Nanobody variants against PTS sugar transporter subunit IIA

The target is PTS sugar transporter subunit IIA from Enterococcaceae: MRYILIATHSTFASGINESLKLLIGERPEISVIDAYVDESDFTLKMDEFFSEFNSDDEYVVFTDLFGGSVNQKIFSYKNRYEFHLITGFNLPVILEIILYGNQLSISVVEDIIEKCRKELSLVNIESDDTDEENFI

The starting nanobody, numbered sequentially, is: EVQLVESGGGVVQPGGSLRLSCAASGFTLSDYFTAWYRQAAGIERELIASIEPDGTTNYVDSVKGRFTISRDNSENTMYLQMNSLRAEDTGLYYCARLQIYPYVRLRWGQGTLVTVSS

Predicted complex (target, then binder):
């Protein structure tokens, strides 16, 4: 099983999960943390995410900002739990991690990130080799 | 050339059944997240059923227990078995493939019309 946590400052995590639902349907393995939207301690939600941790399962955590308070707090869990921690995400990298059919080694995750980083690009009308494809 | 061709639509009474087919060419269905979408008049397309490379299926609540998505990898064809059809199931049905790179694209065919009426 592969479990996904998306944790962000404010409602970015919930917002991107709504985009994911539109593209691939609702996924019970995805958890979201919208940090700082109320007085609650978001680390309780991180504890819940890892509450049934099993070393035979895969865990991937996405954070919005490298070195930000959300990222730093989650990084402190690396000593207790094995998981991949990815920051500065875009929609393609989350999609690929969710839908990747094989186990996630470090090298596989790095390859996925490298490919998906290219999806953050300046749109150029001269270089557009697409056609009249329908897309959402 | 990537192509998806839907077929099997038609007119059916409420409570009836239809089986939709999606013939794919130019790619292998089992390598991708693939899905059925439907569009009723004046409404945006909605995802109703999906199947992943590993065979994992997902359904929206309105079709759970009535519709079954499946795939025949030897024929490179995806199916939607629709049972207990209702008037609100009337619409244009598309099969689709999600490509993540080099660009996120959801590709679909021309659609097949399902009309549920008495």
């Amino acid at each position: 099983m592969r479990y996904i946590l998306i944790a962000t400052h404010s409602t970015f995590a919930s917002g991107i999960n709504e985009s994911l639902k539109l593209l691939i349907g609702e996924r019970p393995e995805i958890s979201v943390i919208d940090a700082y939207v109320d007085e609650s301690d978001f680390t309780l939600k991180m504890d819940e995410f890892f509450s049934e941790f099993n070393s035979d399962d895969e865990y991937v955590v996405f954070t919005d900002l490298f070195g930000g308070s959300v990222n730093q707090k989650i990084f402190s869990y690396k000593n207790r739990y094995e998981f991949h921690l990815i920051t500065g995400f875009n929609l393609p990298v989350i999609l690929e991690i969710i839908l990747y059919g094989n186990q996630l080694s470090i090298s596989v995750v790095e390859d996925i990130i490298e490919k998906c980083r290219k999806e953050l690009s300046l749109v150029n009308i001269e270089s557009d080799d697409t056609d009249e494809e329908n897309f959402i | 050339e990537v192509q998806l061709v839907e077929s099997g639509g038609g007119v059916v009474q409420p409570g009836g059944s239809l089986r939709l087919s999606c013939a794919a060419s130019g790619f292998t269905l089992s390598d991708y997240f693939t899905a059925w979408y439907r569009q009723a008049a004046g409404i945006e397309r909605e995802l109703i059923a999906s199947i992943e490379p590993d065979g994992t299926t997902n359904y929206v609540d309105s079709v759970k227990g009535r519709f079954t998505i499946s795939r025949d990898n030897s024929e490179n064809t995806m199916y939607l078995q629709m049972n207990s059809l209702r008037a609100e199931d009337t619409g244009l049905y598309y099969c689709a493939r999600l490509q993540i790179y080099p660009y996120v694209r959801l590709r679909w065919g021309q659609g097949t019309l399902v009309t549920v009426s008495s």

All structures and binding outcomes here are predictions, with no measurements behind them.

Round 1 tries F33M/V104I. Binder F33 rests on target I24 and L99, and binder V104 on target P92 and L95. What is the impact on binding strength?

Prediction: It increases, making this the running best. M33 keeps the same partners, while I104 also reaches target L91. The longer side chain may fill this hydrophobic patch better, though neither mutation is tested alone.

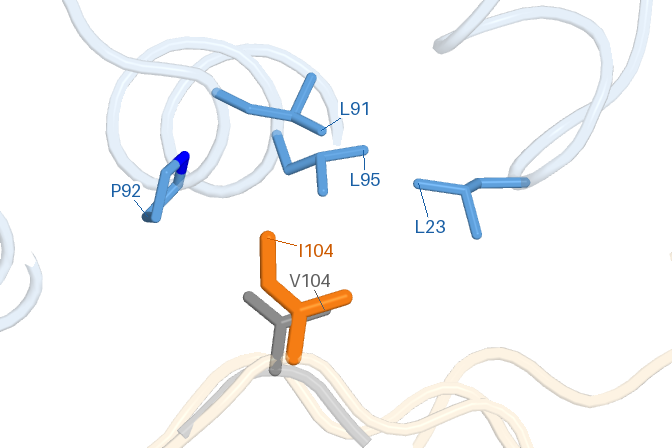
V104I near target L23, L91, P92 and L95, with the old side chain gray, the new one orange and target residues blue. These views use one predicted model apiece and draw its polar contacts as dashes; a bond that most other predictions lack is treated as absent in the text.

Round 2 brings M33F/Y101H. Binder M33 touches target I24 and L99, and binder Y101 touches target K115. How does this variant fare against the running best?

Prediction: It fares better and is carried forward. F33 keeps both contacts. H101 hydrogen-bonds to target E96 and E119 and lies against K115 and C116, so its compact polar ring plausibly suits the two carboxylates.

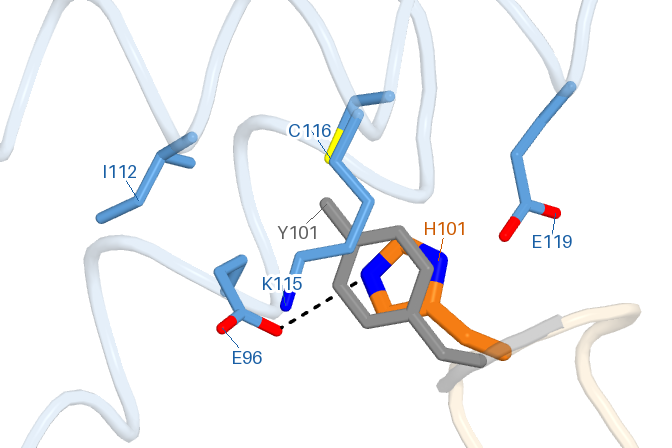
Y101H among target E96, K115, C116 and E119.

In round 3, binder P102 only grazes target E119, as binder R107 does target F135. Does P102A/R107H strengthen, weaken or preserve binding?

Prediction: It weakens binding and is dropped. A102 gains a backbone hydrogen bond with target E119 and H107 brushes target N134, but binder Y37 loses its bond to target L22. Giving up proline's rigidity or arginine's charge could be the cost.

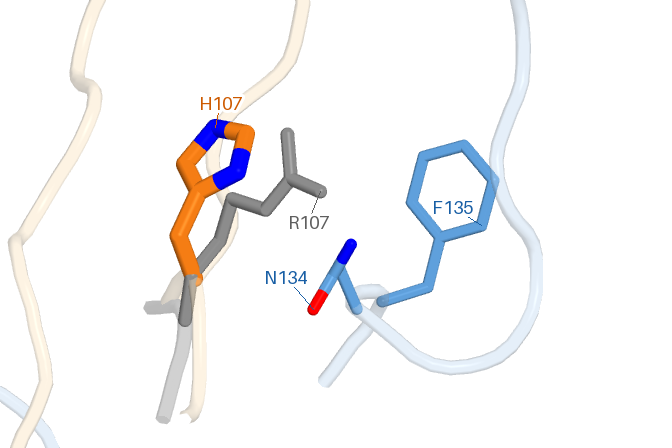
R107H beside target N134 and F135.

Round 4 tests F33R/S50N. Binder F33 sits on target I24 and L99, while binder S50 has no lasting partner. How is the thermodynamic favourability of binding affected?

Prediction: It goes up, and both mutations are kept. The binder shifts: R33 forms a salt bridge with target E96, and N50 hydrogen-bonds to the backbone of target L99. These links may outweigh the lost bridge from binder E52 to target R27.

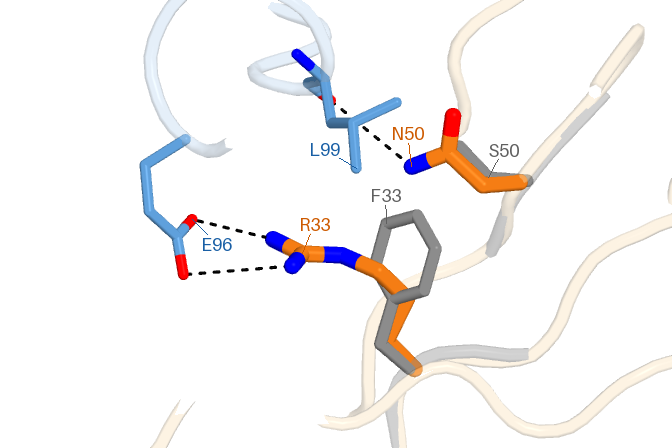
F33R/S50N near target E96 and L99, with the old binder laid onto the new pose.

Round 5 makes P53K/N58H/H101F. Binder P53 has no steady contact, N58 hydrogen-bonds to the target backbone at I98 and L99, and binder H101 bonds to target E96 and E119. Does this do anything to binding?

Prediction: Yes, it weakens it greatly, so the running best stands. K53 stays free, H58 bonds to target G101 instead, and F101 keeps the packing without the hydrogen bonds. Binder N50 also loses its bond to target L99. Any of these polar losses might contribute.

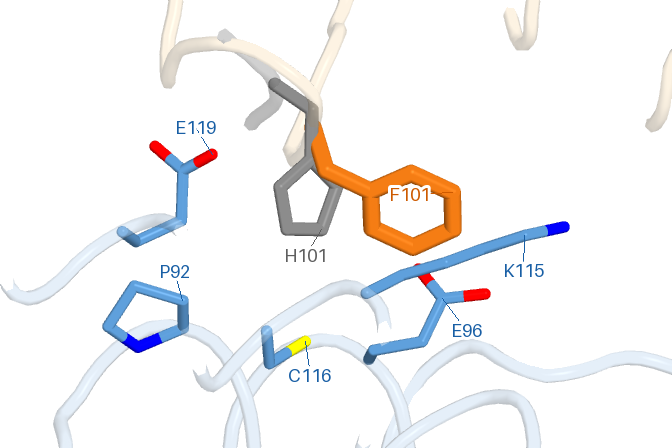
H101F among target E96, K115, C116 and E119.

In round 6, binder Y32 has no stable partner, N50 bonds to the backbone of target L99, and binder I104 touches target L91. Does Y32N/N50F/I104M hurt binding?

Prediction: Yes, badly, and it is discarded. N32 remains unengaged, F50 meets target L99 without a hydrogen bond, and M104 only skims target L95 and E119. The missing bond and looser packing are both plausible causes.

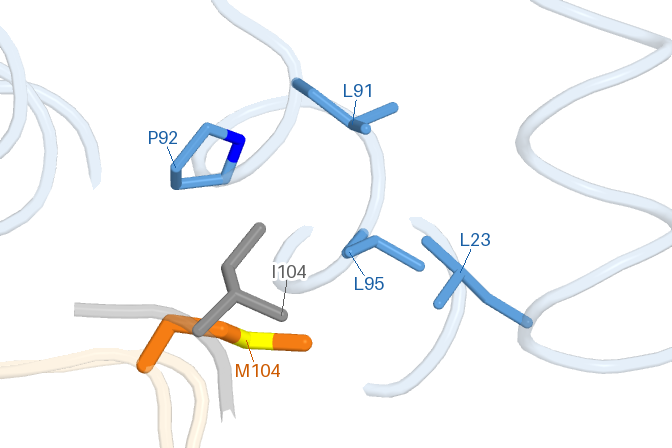
I104M near target L23, L91, P92 and L95.

Round 7 tries R33F/N58H. Binder R33 pairs with target E96, and binder N58 holds the target backbone at I98 and L99. What happens to binding strength?

Prediction: It decreases sharply, leaving the running best unchanged. The pose shifts, F33 settles on target I24 and L99, and binder E52 regains target R27, which H58 hardly reaches. This round shares N58H with round 5, casting suspicion on that mutation.

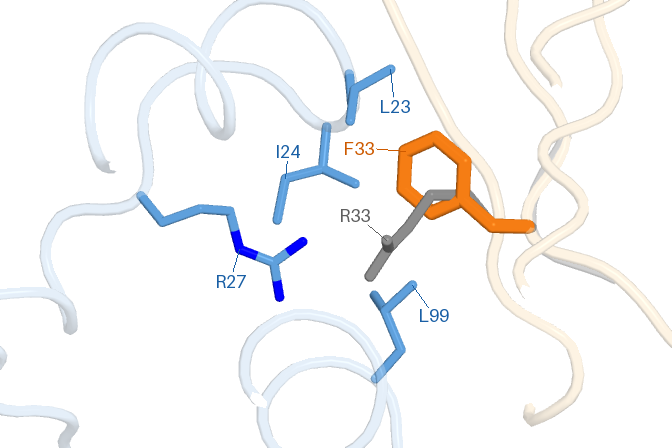
R33F near target I24, R27 and L99, with the old binder laid onto the new pose.

Round 8 combines R33F/P53K/H101F. Binder R33 bridges to target E96, binder P53 is unengaged, and binder H101 bonds to target E96 and E119. How does this compare with the running best?

Prediction: It fares better and takes over. In a shifted pose, F33 covers target I24 and L99, K53 grazes that leucine, and F101 lies against target E96, K115, C116 and E119. Binder E52 regains target R27, and binder Y37 regains target L22. All three mutations appeared in losing variants alongside N58H, which suggests that H58 was the liability there.

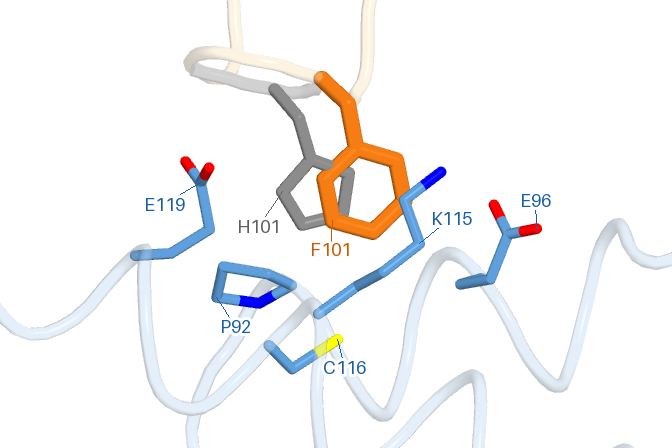
H101F beside target P92, E96, K115, C116 and E119.

In round 9, binder F101 nestles among target E96, K115, C116 and E119, and binder R105 leans on target F135. Does F101K/R105L strengthen, weaken or preserve binding?

Prediction: It weakens binding greatly and is not kept. No reliable pose emerges, so contacts cannot explain the result. A flexible, charged lysine may be a poor substitute for a flat ring, even near glutamates.

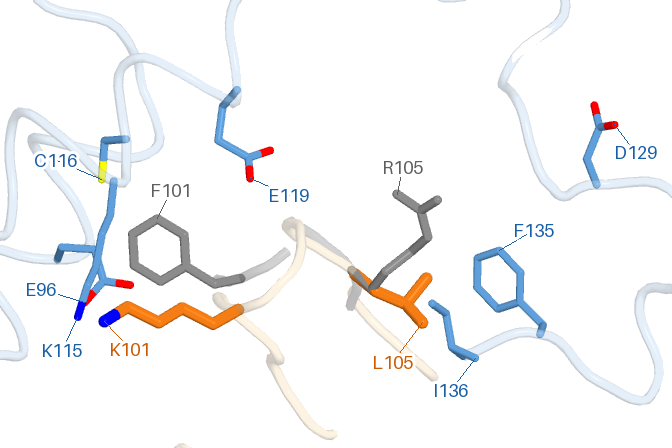
F101K/R105L with target E96, K115, E119 and F135.

Round 10 tests F101D/R105V, replacing the same ring near target E96 and E119 and the same arginine on target F135. How is the favourability of binding affected?

Prediction: It goes far down, and the running best stays. The binder cannot be placed with confidence. Aspartate may be repelled by the glutamates, though R105V could share the blame.

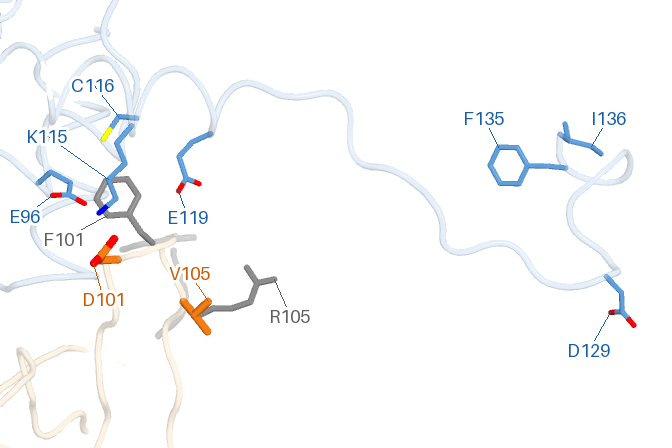
F101D/R105V with target E96, K115, E119 and F135.

Round 11 makes F101Y/R107Y. Binder F101 touches target E96, K115, C116 and E119, while binder R107 salt-bridges to target D131 and rests on F135. Does binding change at all?

Prediction: Yes, it becomes much weaker, and the pair is dropped. Y101 retains only target K115 and E119, and Y107 just brushes target N134. Binder L106 and W108 lose their backbone bonds to target I136 and N134. Tyrosine at 101 was compatible with the starting pose, so losing the salt bridge may matter more.

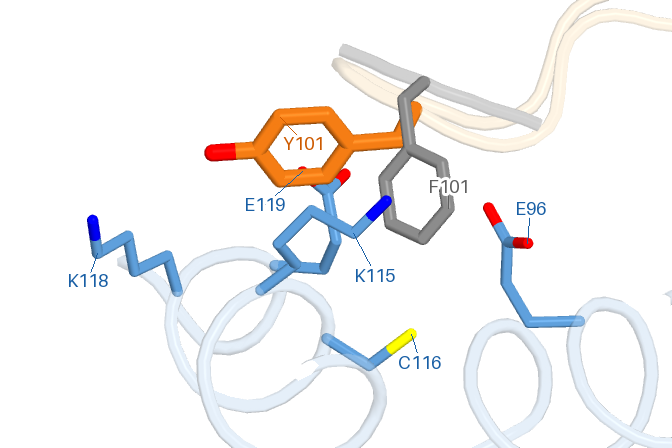
F101Y among target E96, K115, C116 and E119.

In round 12, binder E52 pairs with target R27, binder I100 covers target P92, L95 and E96, and binder F101 lies against target E96 and E119. Does E52S/I100V/F101E hurt binding?

Prediction: Yes, severely, and it is set aside. With no dependable pose, the causes are conjecture: a removed salt bridge, less hydrophobic bulk, or an acid placed among acids.

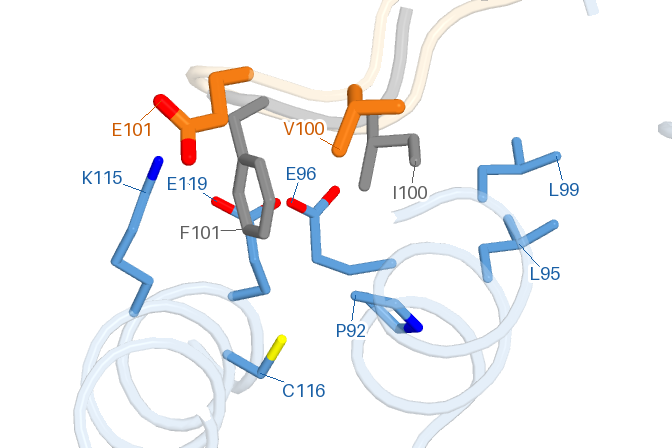
I100V/F101E near target P92, L95, E96 and E119, with the variant laid onto the earlier design's pose.

Round 13 tries I100V/L106K. Binder I100 touches target P92, L95 and E96. Binder L106 sits against target L23 and I136, sharing a backbone bond with the latter. What is the impact on binding strength?

Prediction: It falls steeply, so neither mutation stays. V100 no longer reaches target E96. K106 adds bonds to the target backbone at L22, L23 and N134, but binder Y37 and W108 each lose one. Placing a charge between hydrophobic side chains may cost more than the new bonds return.

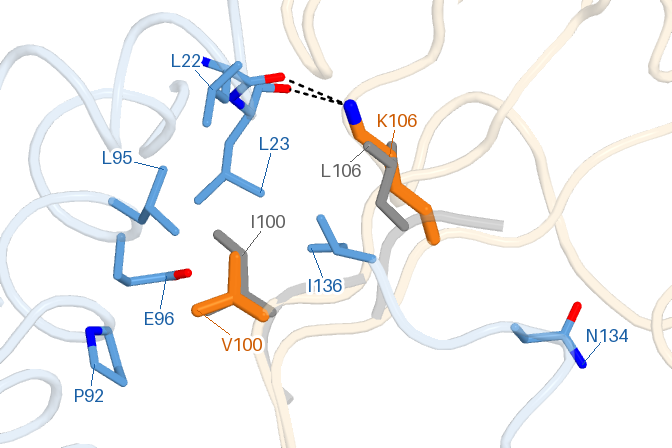
I100V/L106K near target L23, P92, L95 and I136.

In round 14, binder E52 bridges to target R27, and binder P102 lightly touches target E119. How does E52K/P102G fare against the running best?

Prediction: It fares far worse and is discarded, with no trustworthy pose. Lysine could repel target R27, and glycine could make the binder's CDR3 loop too flexible.

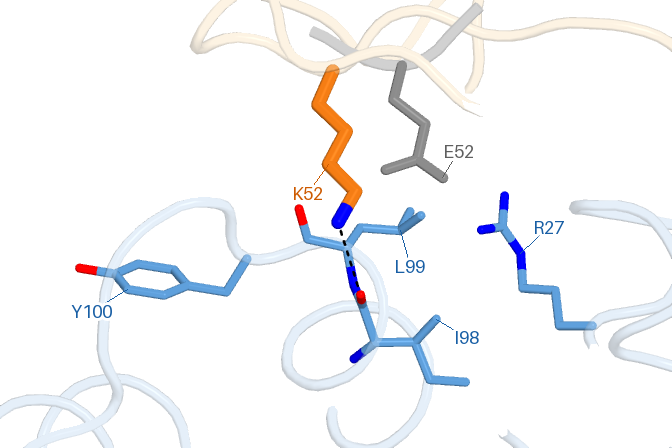
E52K near target R27, I98, L99 and Y100.

Round 15 brings E52Y/I100Y/R107H. Binder E52 and R107 pair with target R27 and D131 respectively, and binder I100 rests on target P92, L95 and E96. Is binding strengthened, weakened or preserved?

Prediction: It is greatly weakened, and the running best holds. The pose is too uncertain to read. Both salt bridges lose a charged partner, and tyrosine may crowd the target helix.

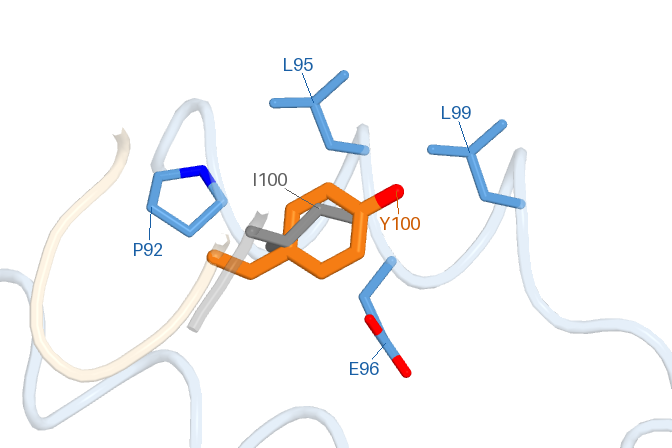
I100Y near target P92, L95, E96 and L99.

The overall best comes from round 8. It differs from the start by S50N/P53K/Y101F/V104I and is predicted to bind far better, with a confidently modelled interface: EVQLVESGGGVVQPGGSLRLSCAASGFTLSDYFTAWYRQAAGIERELIANIEKDGTTNYVDSVKGRFTISRDNSENTMYLQMNSLRAEDTGLYYCARLQIFPYIRLRWGQGTLVTVSS

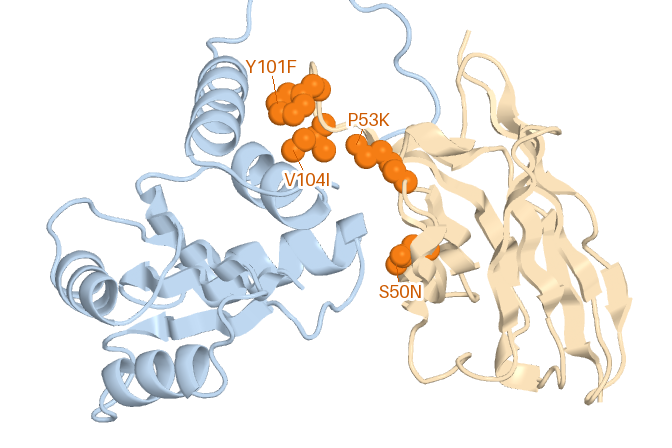
The whole final complex, with the target pale blue, the binder pale orange and side chains that differ from the start as orange spheres.

What does this target want from a binder? The predictions favor hydrophobic side chains against its helices: binder F33 and L47 on target I24, isoleucines at binder 100 and 104 over target P92 and L95, and an uncharged ring at binder 101, phenylalanine or histidine, by target K115 and C116. They also favor complementary charges, binder E52 for target R27 and binder R107 for target D131. Binder Y37 bonds to the target backbone at L22 and L23, while binder R105, L106 and W108 hold the target's tail from N134 to I136.

The predictions disfavor a charge at binder 101 or 106, histidine at 58, a smaller or bulkier residue at 100, and removing the charged partner at 52 or 107. Because mutations always come in groups here, each single-position preference remains an inference.